# Mutating a nanobody against the Treponema PIN toxin

Target, Toxin PIN from Treponema: MVLLIDTNVIIDVAIKRTPFYEDSKKIFDYCSSKRVNGIIAAHSITNLWYIMRKQYTTEQRRKFVSALFDYFEISSLNKDKLLAAIQRDNFSDFEDCLQDECAAAVHADFIITRDKNDFKNSKIKALLPGEALKILF

Starting nanobody (VHH): EVQLVESGGGLVQPGGSLRLSCAASGRTSGIYTAGWFRQAPGQEREFVALIILSDGFTDYSDSAKGRFTISRDNAKNTVYLQMNSLKPEDTGVYFCAAADVDEGVRRYWGQGTQVTVSS

Structure prediction before any mutation:
């Protein structure tokens, strides 16, 4: 099973954001143990780095992001993905549309997000972290 | 709505084999995961095996690894559990389970089939 993990799910784990942390952490653990193939879009890493600056030193952020590279595959950005995302007008957020293009490119089974409405027009079906846990048994 | 019906349970001697079947009927097109759980008397229901129907990926509990094999026949909407080298601790009610993803995520359960391993 291949999952693209939305930026906000990774942020919720990184900063331990209640009430989302518990289910998001379980999904993170499934990916880190290689029971599930977890994918992160490359632009999510830059967003994570920026957000973590408020609570964490550069060295703490380096350690966390390096661990992500060990446990997750990164879906790269290229001109084709960017052009496809720019030309779609059925998303409210360009960065979410770009995550959908990354998910499609790696043939993800689902996008894992805490707000399915942001992905209502996605090519790849979106699930909440709790819904993904139900299908993992 | 999906209905799951298990069959193939029974009484068997230690070291013996059984093959369980789980036939799905109704609206089955959204089923993503199918699998087996078991419950011994006074115990909670425990995971045994799963199969992802789209690609055939399988996973097993530690107690099932090497002895049990989950498989599928998509044409018959049926999932199987081949149980070999059965032990008395495998005794319990075996439940088929399925997870549907069409409109939200929903689990379905069968009624269960009894497996008894004793001399």
């Amino acid at each position: 099973m291949v999952l693209l993990i939305d930026t906000n799910v990774i942020i919720d784990v990184a900063i331990k954001r209640t009430p989302f942390y518990e289910d998001s952490k379980k999904i993170f653990d499934y990916c880190s143990s290689k029971r599930v193939n977890g994918i992160i879009a490359a632009h999510s890493i830059t967003n994570l780095w920026y957000i973590m600056r408020k609570q964490y030193t550069t060295e703490q952020r380096r350690k966390f992001v390096s661990a992500l590279f060990d446990y997750f595959e990164i879906s790269s950005l290229n001109k084709d993905k960017l052009l496809a995302a720019i030309q779609r007008d059925n998303f409210s957020d360009f960065e979410d549309c770009l995550q959908d293009e990354c998910a499609a490119a790696v043939h993800a089974d689902f996008i894992i997000t805490r707000d399915k409405n942001d992905f209502k027009n996605s090519k790849i079906k979106a699930l909440l972290p709790g819904e993904a846990l139900k299908i993992l048994f | 709505e999906v209905q799951l019906v298990e069959s193939g349970g029974g009484l068997v001697q230690p070291g013996g084999s059984l093959r369980l079947s789980c036939a799905a009927s109704g609206r089955t097109s959204g089923i993503y995961t199918a699998g087996w759980f078991r419950q011994a008397p006074g115990q909670e229901r425990e995971f045994v095996a799963l199969i992802i129907l789209s690609d055939g990926f399988t996973d097993y509990s530690d107690s099932a690894k090497g002895r049990f094999t989950i498989s599928r026949d998509n044409a018959k909407n049926t999932v199987y559990l081949q149980m070999n080298s059965l032990k008395p601790e495998d005794t319990g009610v075996y439940f088929c389970a399925a997870a549907d993803v069409d409109e939200g995520v929903r689990r379905y359960w069968g009624q269960g089939t009894q497996v008894t391993v004793s001399s």

The site centres on the target's C-terminal stretch, E131 to F137, together with its M1, R35, D109, F110, K125 and L127. All three CDR loops of the nanobody take part, as do its framework residues F37 and F47. Every structure and binding outcome described here is predicted by computation, not measured.

Numbering runs sequentially along each chain and follows no antibody scheme. Target residues are marked as such, and all others belong to the nanobody. Each variant is made from and compared with the parent sequence, the best design up to that point.

## V105K

Q: V105 in CDR3 rests against target L127, E131, K134 and I135. What does lysine do here?

A: The modelled interface deteriorates sharply, leaving no reliable binding pose, and valine stays. Although lysine could pair with target E131, it probably suffers from bringing a charge close to target K134 and two hydrophobic side chains.

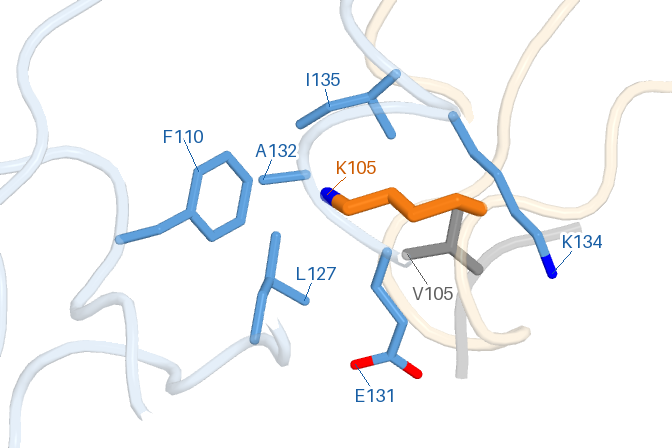
V105K laid onto the parent's pose (old side chain gray, new orange, target blue), with target L127, E131, K134 and I135. These views use one predicted model apiece and draw its polar contacts as dashes; the text follows the consensus of the predictions, so the two can differ.

## Y32L+D102S+G104F

Q: Y32 in CDR1 lies against target M1, F110 and I135. In CDR3, D102 grazes target K125, and G104 grazes target K116 and E131. How do these three replacements fare?

A: They are predicted to be severely damaging and are dropped. No convincing complex forms in the model. Leucine may cover less of the hydrophobic patch than the tyrosine ring, but either CDR3 mutation could also be responsible.

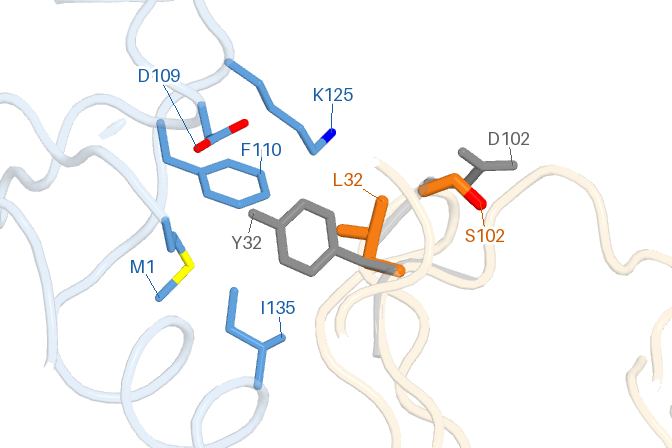
Y32L and D102S on the parent's pose, with target M1, F110, K125 and I135.

## I52V+G104L+R107D

Q: I52 in CDR2 just reaches target M1, and G104 skims target K116 and E131. R107 in CDR3 leans on target K134 and F137, hydrogen bonding to the backbone of the former. What follows when all three change?

A: The modelled interface deteriorates so far that the nanobody cannot be placed with confidence, and the parent sequence stands. Aspartate cannot donate arginine's hydrogen bond and may be repelled by target E131, though its effect is not isolated.

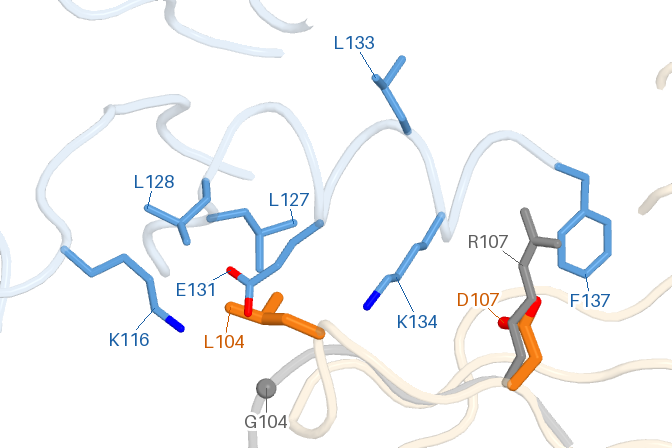
R107D and G104L on the parent's pose, with target K116, E131, K134 and F137.

## T33D+A34F

Q: In CDR1, T33 hydrogen bonds to the backbone of target I135 and contacts target F137, which A34 only brushes. Do aspartate and phenylalanine suit these positions?

A: The pair is predicted to be highly damaging, yields no dependable pose and is discarded. Aspartate would replace a hydroxyl with a charge beside a hydrophobic ring, while phenylalanine may be too bulky for position 34.

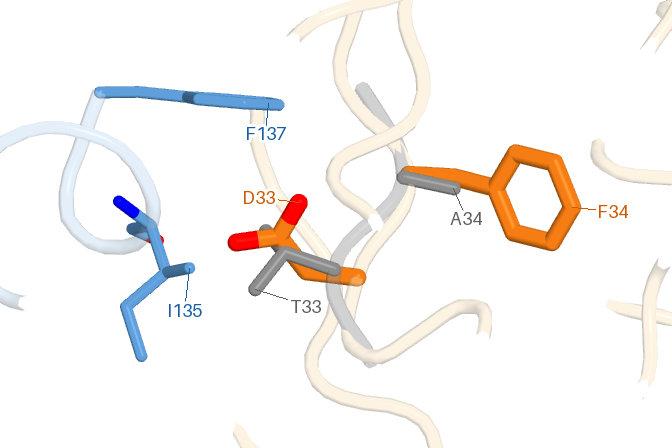
T33D+A34F on the parent's pose, with target I135 and F137.

## G30S+D100N+G104D

Q: G30 in CDR1 and D100 in CDR3 make no lasting contact with the target, and G104 only skims target K116 and E131. What is the effect of mutating them together?

A: The modelled interface improves, and this variant becomes the parent sequence. N100 grazes target I135, while S30 and D104 have no stable partner.

The neighbours shift, however. V105 and R107 gain hydrogen bonds involving target K134 and L133 respectively, V105 loses its packing against target I135, and V101 trades a backbone hydrogen bond to target K125 for packing against it. CDR3 may be settling into a different shape, but no single mutation can be credited.

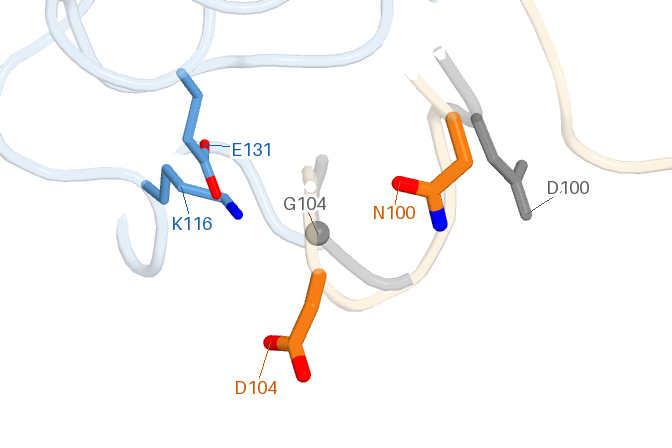
G104D and D100N, with target K116 and E131.

## I52F

Q: I52 makes only glancing contact with target M1. What happens with phenylalanine in its place?

A: The mutation is predicted to be advantageous and is carried forward. F52 sits against target M1 and L136, suggesting that the ring reaches hydrophobic surface that isoleucine misses. In addition, Y32 gains a hydrogen bond to target D109, T33 packs against target I135, and F47 meets target R35.

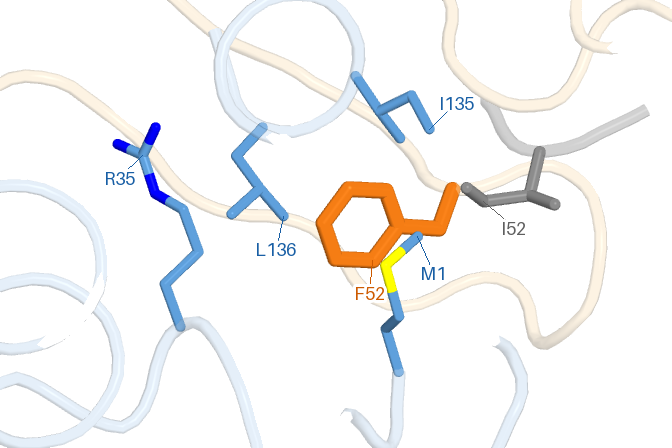
I52F, with target M1, R35, I135 and L136.

## Y32I+F52Y+V105L

Q: Y32 covers target M1, F110 and I135 and hydrogen bonds to target D109. F52 contacts target M1 and L136, and V105 lies against the target helix around K134. How does this set of replacements fare?

A: The modelled interface deteriorates greatly, with no trustworthy pose, so none is kept. Isoleucine lacks both the ring and the hydroxyl of Y32. A new hydroxyl at 52 or a longer side chain at 105 might also fit poorly.

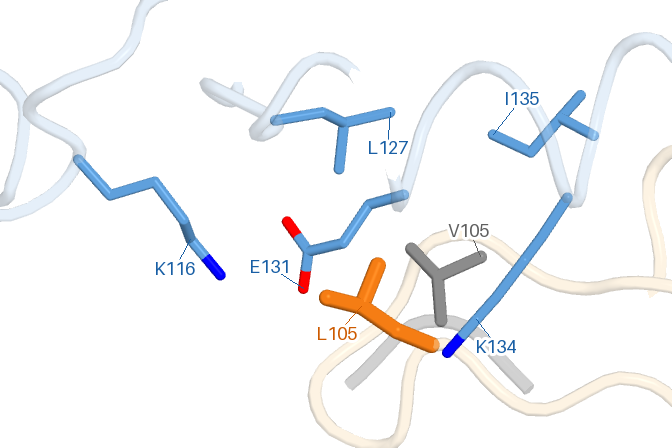
V105L on the parent's pose, with target L127, E131, K134 and I135.

## Y32S+G35H

Q: Y32 spans target M1, D109, F110 and I135, while G35 in CDR1 lies at the edge of target F137. What do serine and histidine bring?

A: Together they are predicted to be very damaging and are rejected. The model finds no settled pose. Serine probably leaves the patch under Y32 uncovered, and histidine may crowd target F137.

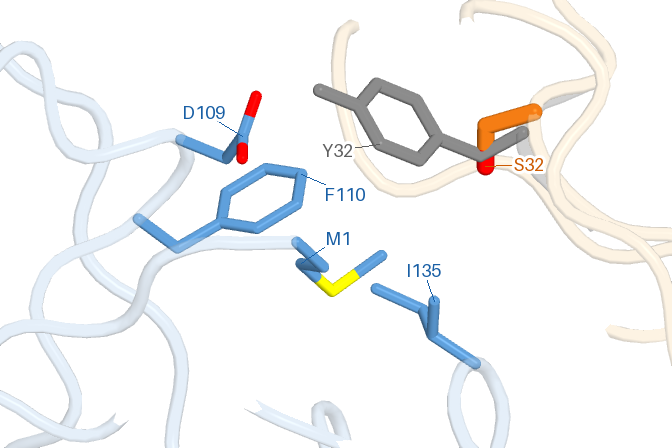
Y32S on the parent's pose, with target M1, D109, F110 and I135.

## A34V

Q: A34 has only marginal contact with target F137. What does valine change?

A: The modelled interface deteriorates drastically, no credible pose remains, and alanine is retained. So faint a contact does not explain the result. The side chain may point into the nanobody's core, where extra bulk could displace neighbours such as T33, which would also fit the variant containing A34F.

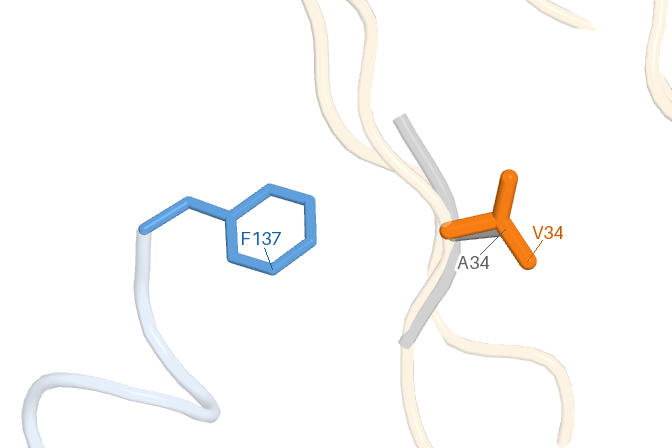
A34V on the parent's pose, with target F137.

## S54K+R107V

Q: S54 in CDR2 has no regular target partner. R107 hydrogen bonds to the backbone of target L133 and K134 and lies along target K134 and F137. How do lysine and valine compare?

A: The pair is predicted to be advantageous, and both enter the parent sequence. K54 forms a salt bridge with target D109. V107 keeps only the packing against target K134, while A99 picks up contact with target F137. The new charge pair may outweigh the lost hydrogen bonds, though neither mutation is tested alone.

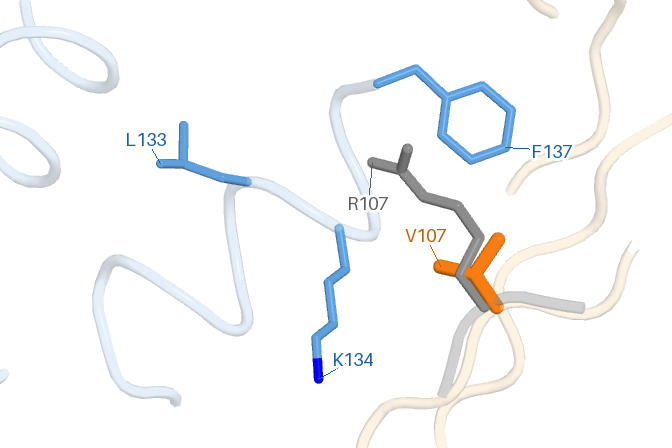
R107V, with target L133, K134 and F137.

## F52I+D104P

Q: F52 rests on target M1 and L136, and D104 now lightly touches target E131. What results from isoleucine and proline?

A: The modelled interface deteriorates severely and loses its defined pose, so the parent sequence is unchanged. Returning to isoleucine presumably gives up the ring's extra reach, and proline may distort CDR3 by restricting its backbone.

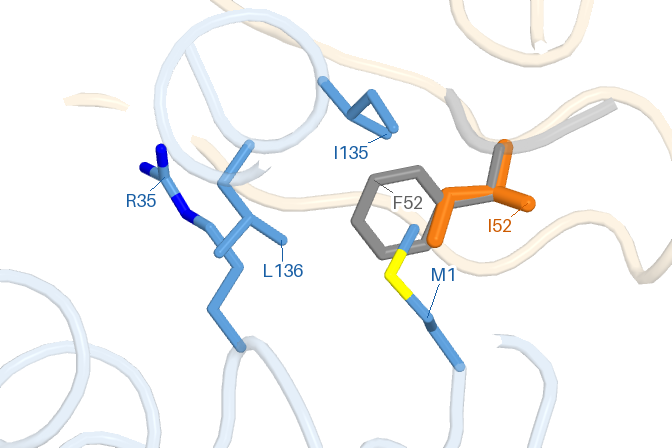
F52I on the parent's pose, with target M1 and L136.

## G35T+F57L

Q: G35 scarcely meets target F137, and F57 in CDR2 lies against target R35. What happens with threonine and leucine?

A: This variant is predicted to be strongly damaging and is set aside. T35 does pack against target F137, and L50 gains target L136. However, T33 and F47 both lose target F137, and neither F47 nor L57 holds on to target R35. Threonine may push the target's ring away from its other partners, while leucine lacks a flat face for arginine to lie on.

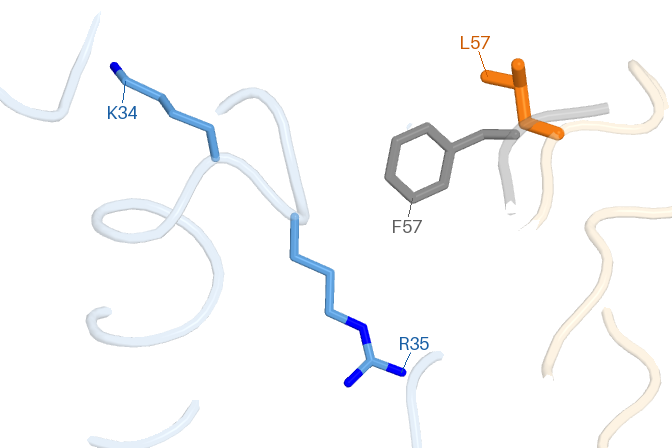
F57L, with target K34 and R35.

## F52S+D104F

Q: F52 contacts target M1 and L136, while D104 sits at the fringe of target E131. What if 52 becomes serine and 104 phenylalanine?

A: The modelled interface deteriorates markedly, and neither mutation is kept. S52 makes no persistent contact, F104 merely brushes target E131, and V105 loses its backbone hydrogen bond to target K134. The new ring apparently finds no surface to make up for the packing lost at 52.

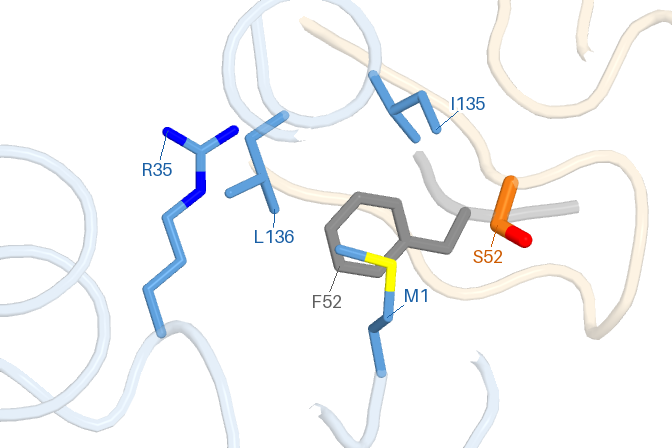
F52S, with target M1 and L136.

## D59E

Q: D59 in CDR2 forms a salt bridge with target R35. How does glutamate, with the same charge and one more methylene, perform?

A: It is predicted to be damaging, though less so than the preceding variant, and aspartate stays. E59 keeps the salt bridge and also packs against target R35. Yet F47 loses that arginine, F52 loses target L136, and D55 loses a hydrogen bond to the backbone of target M1. The longer side chain seems to preserve its own pairing at its neighbours' expense.

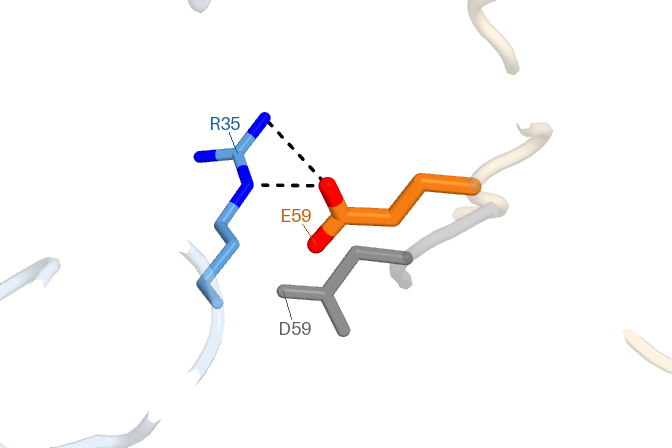
D59E, with target R35.

## F57N+A98R

Q: F57 flanks target R35, and A98 in CDR3 is just within reach of target F137. What do asparagine and arginine do?

A: The modelled interface deteriorates steeply, without a reliable pose, and the variant is dropped. Asparagine removes an aromatic partner of target R35, and arginine may not fit near target F137. The two effects cannot be separated.

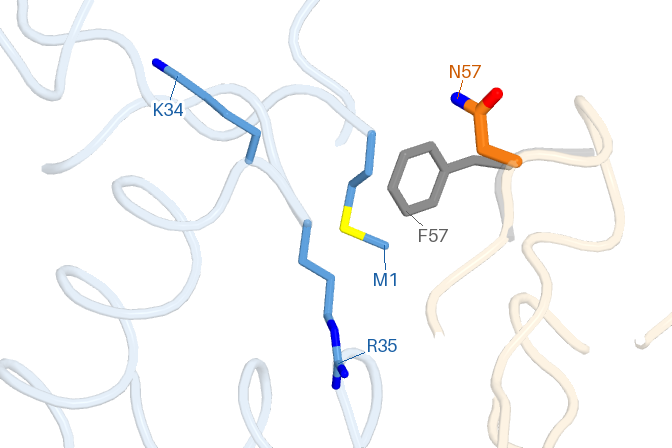
F57N on the parent's pose, with target M1, K34 and R35.

## G30S+I52F+S54K+D100N+G104D+R107V

The best design carries these six mutations. Its interface is confidently predicted and is greatly improved over the starting model.

Final sequence: EVQLVESGGGLVQPGGSLRLSCAASGRTSSIYTAGWFRQAPGQEREFVALIFLKDGFTDYSDSAKGRFTISRDNAKNTVYLQMNSLKPEDTGVYFCAAANVDEDVRVYWGQGTQVTVSS

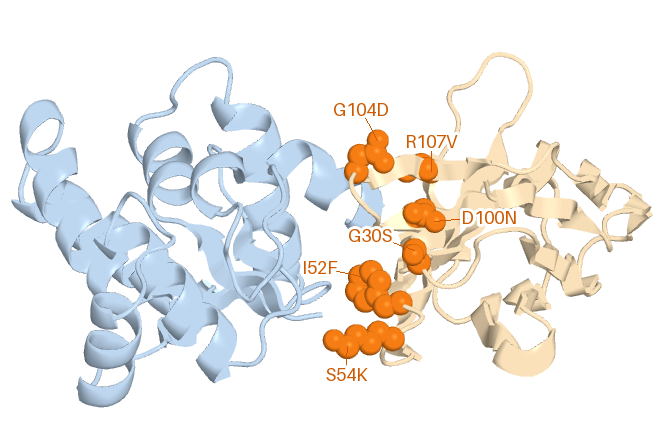
The final complex, with the target pale blue, the nanobody pale orange and the mutated side chains as orange spheres.

The predictions favor a hydrophobic cradle for target F137, built from T33, F37, F47, L50, A97 and A99, with T33 also hydrogen bonding to the target backbone. They favor aromatic rings at two nearby positions: Y32 over target M1, F110 and I135, and F52 against target M1 and L136. In CDR3, compact nonpolar valines at 101, 105 and 107 cover the target surface around F110, K134 and I135.

Charges are favored where they have a partner at a suitable distance. The short D59 pairs with target R35 alongside F47 and F57, and K54 pairs with target D109.

Single mutations argue against enlarging A34, putting lysine at 105 or lengthening D59. With less certainty, because the mutations come in groups, the predictions also disfavor losing the rings at 32 and 57, adding bulk at 35 or 98, and placing aspartate at 33 or 107.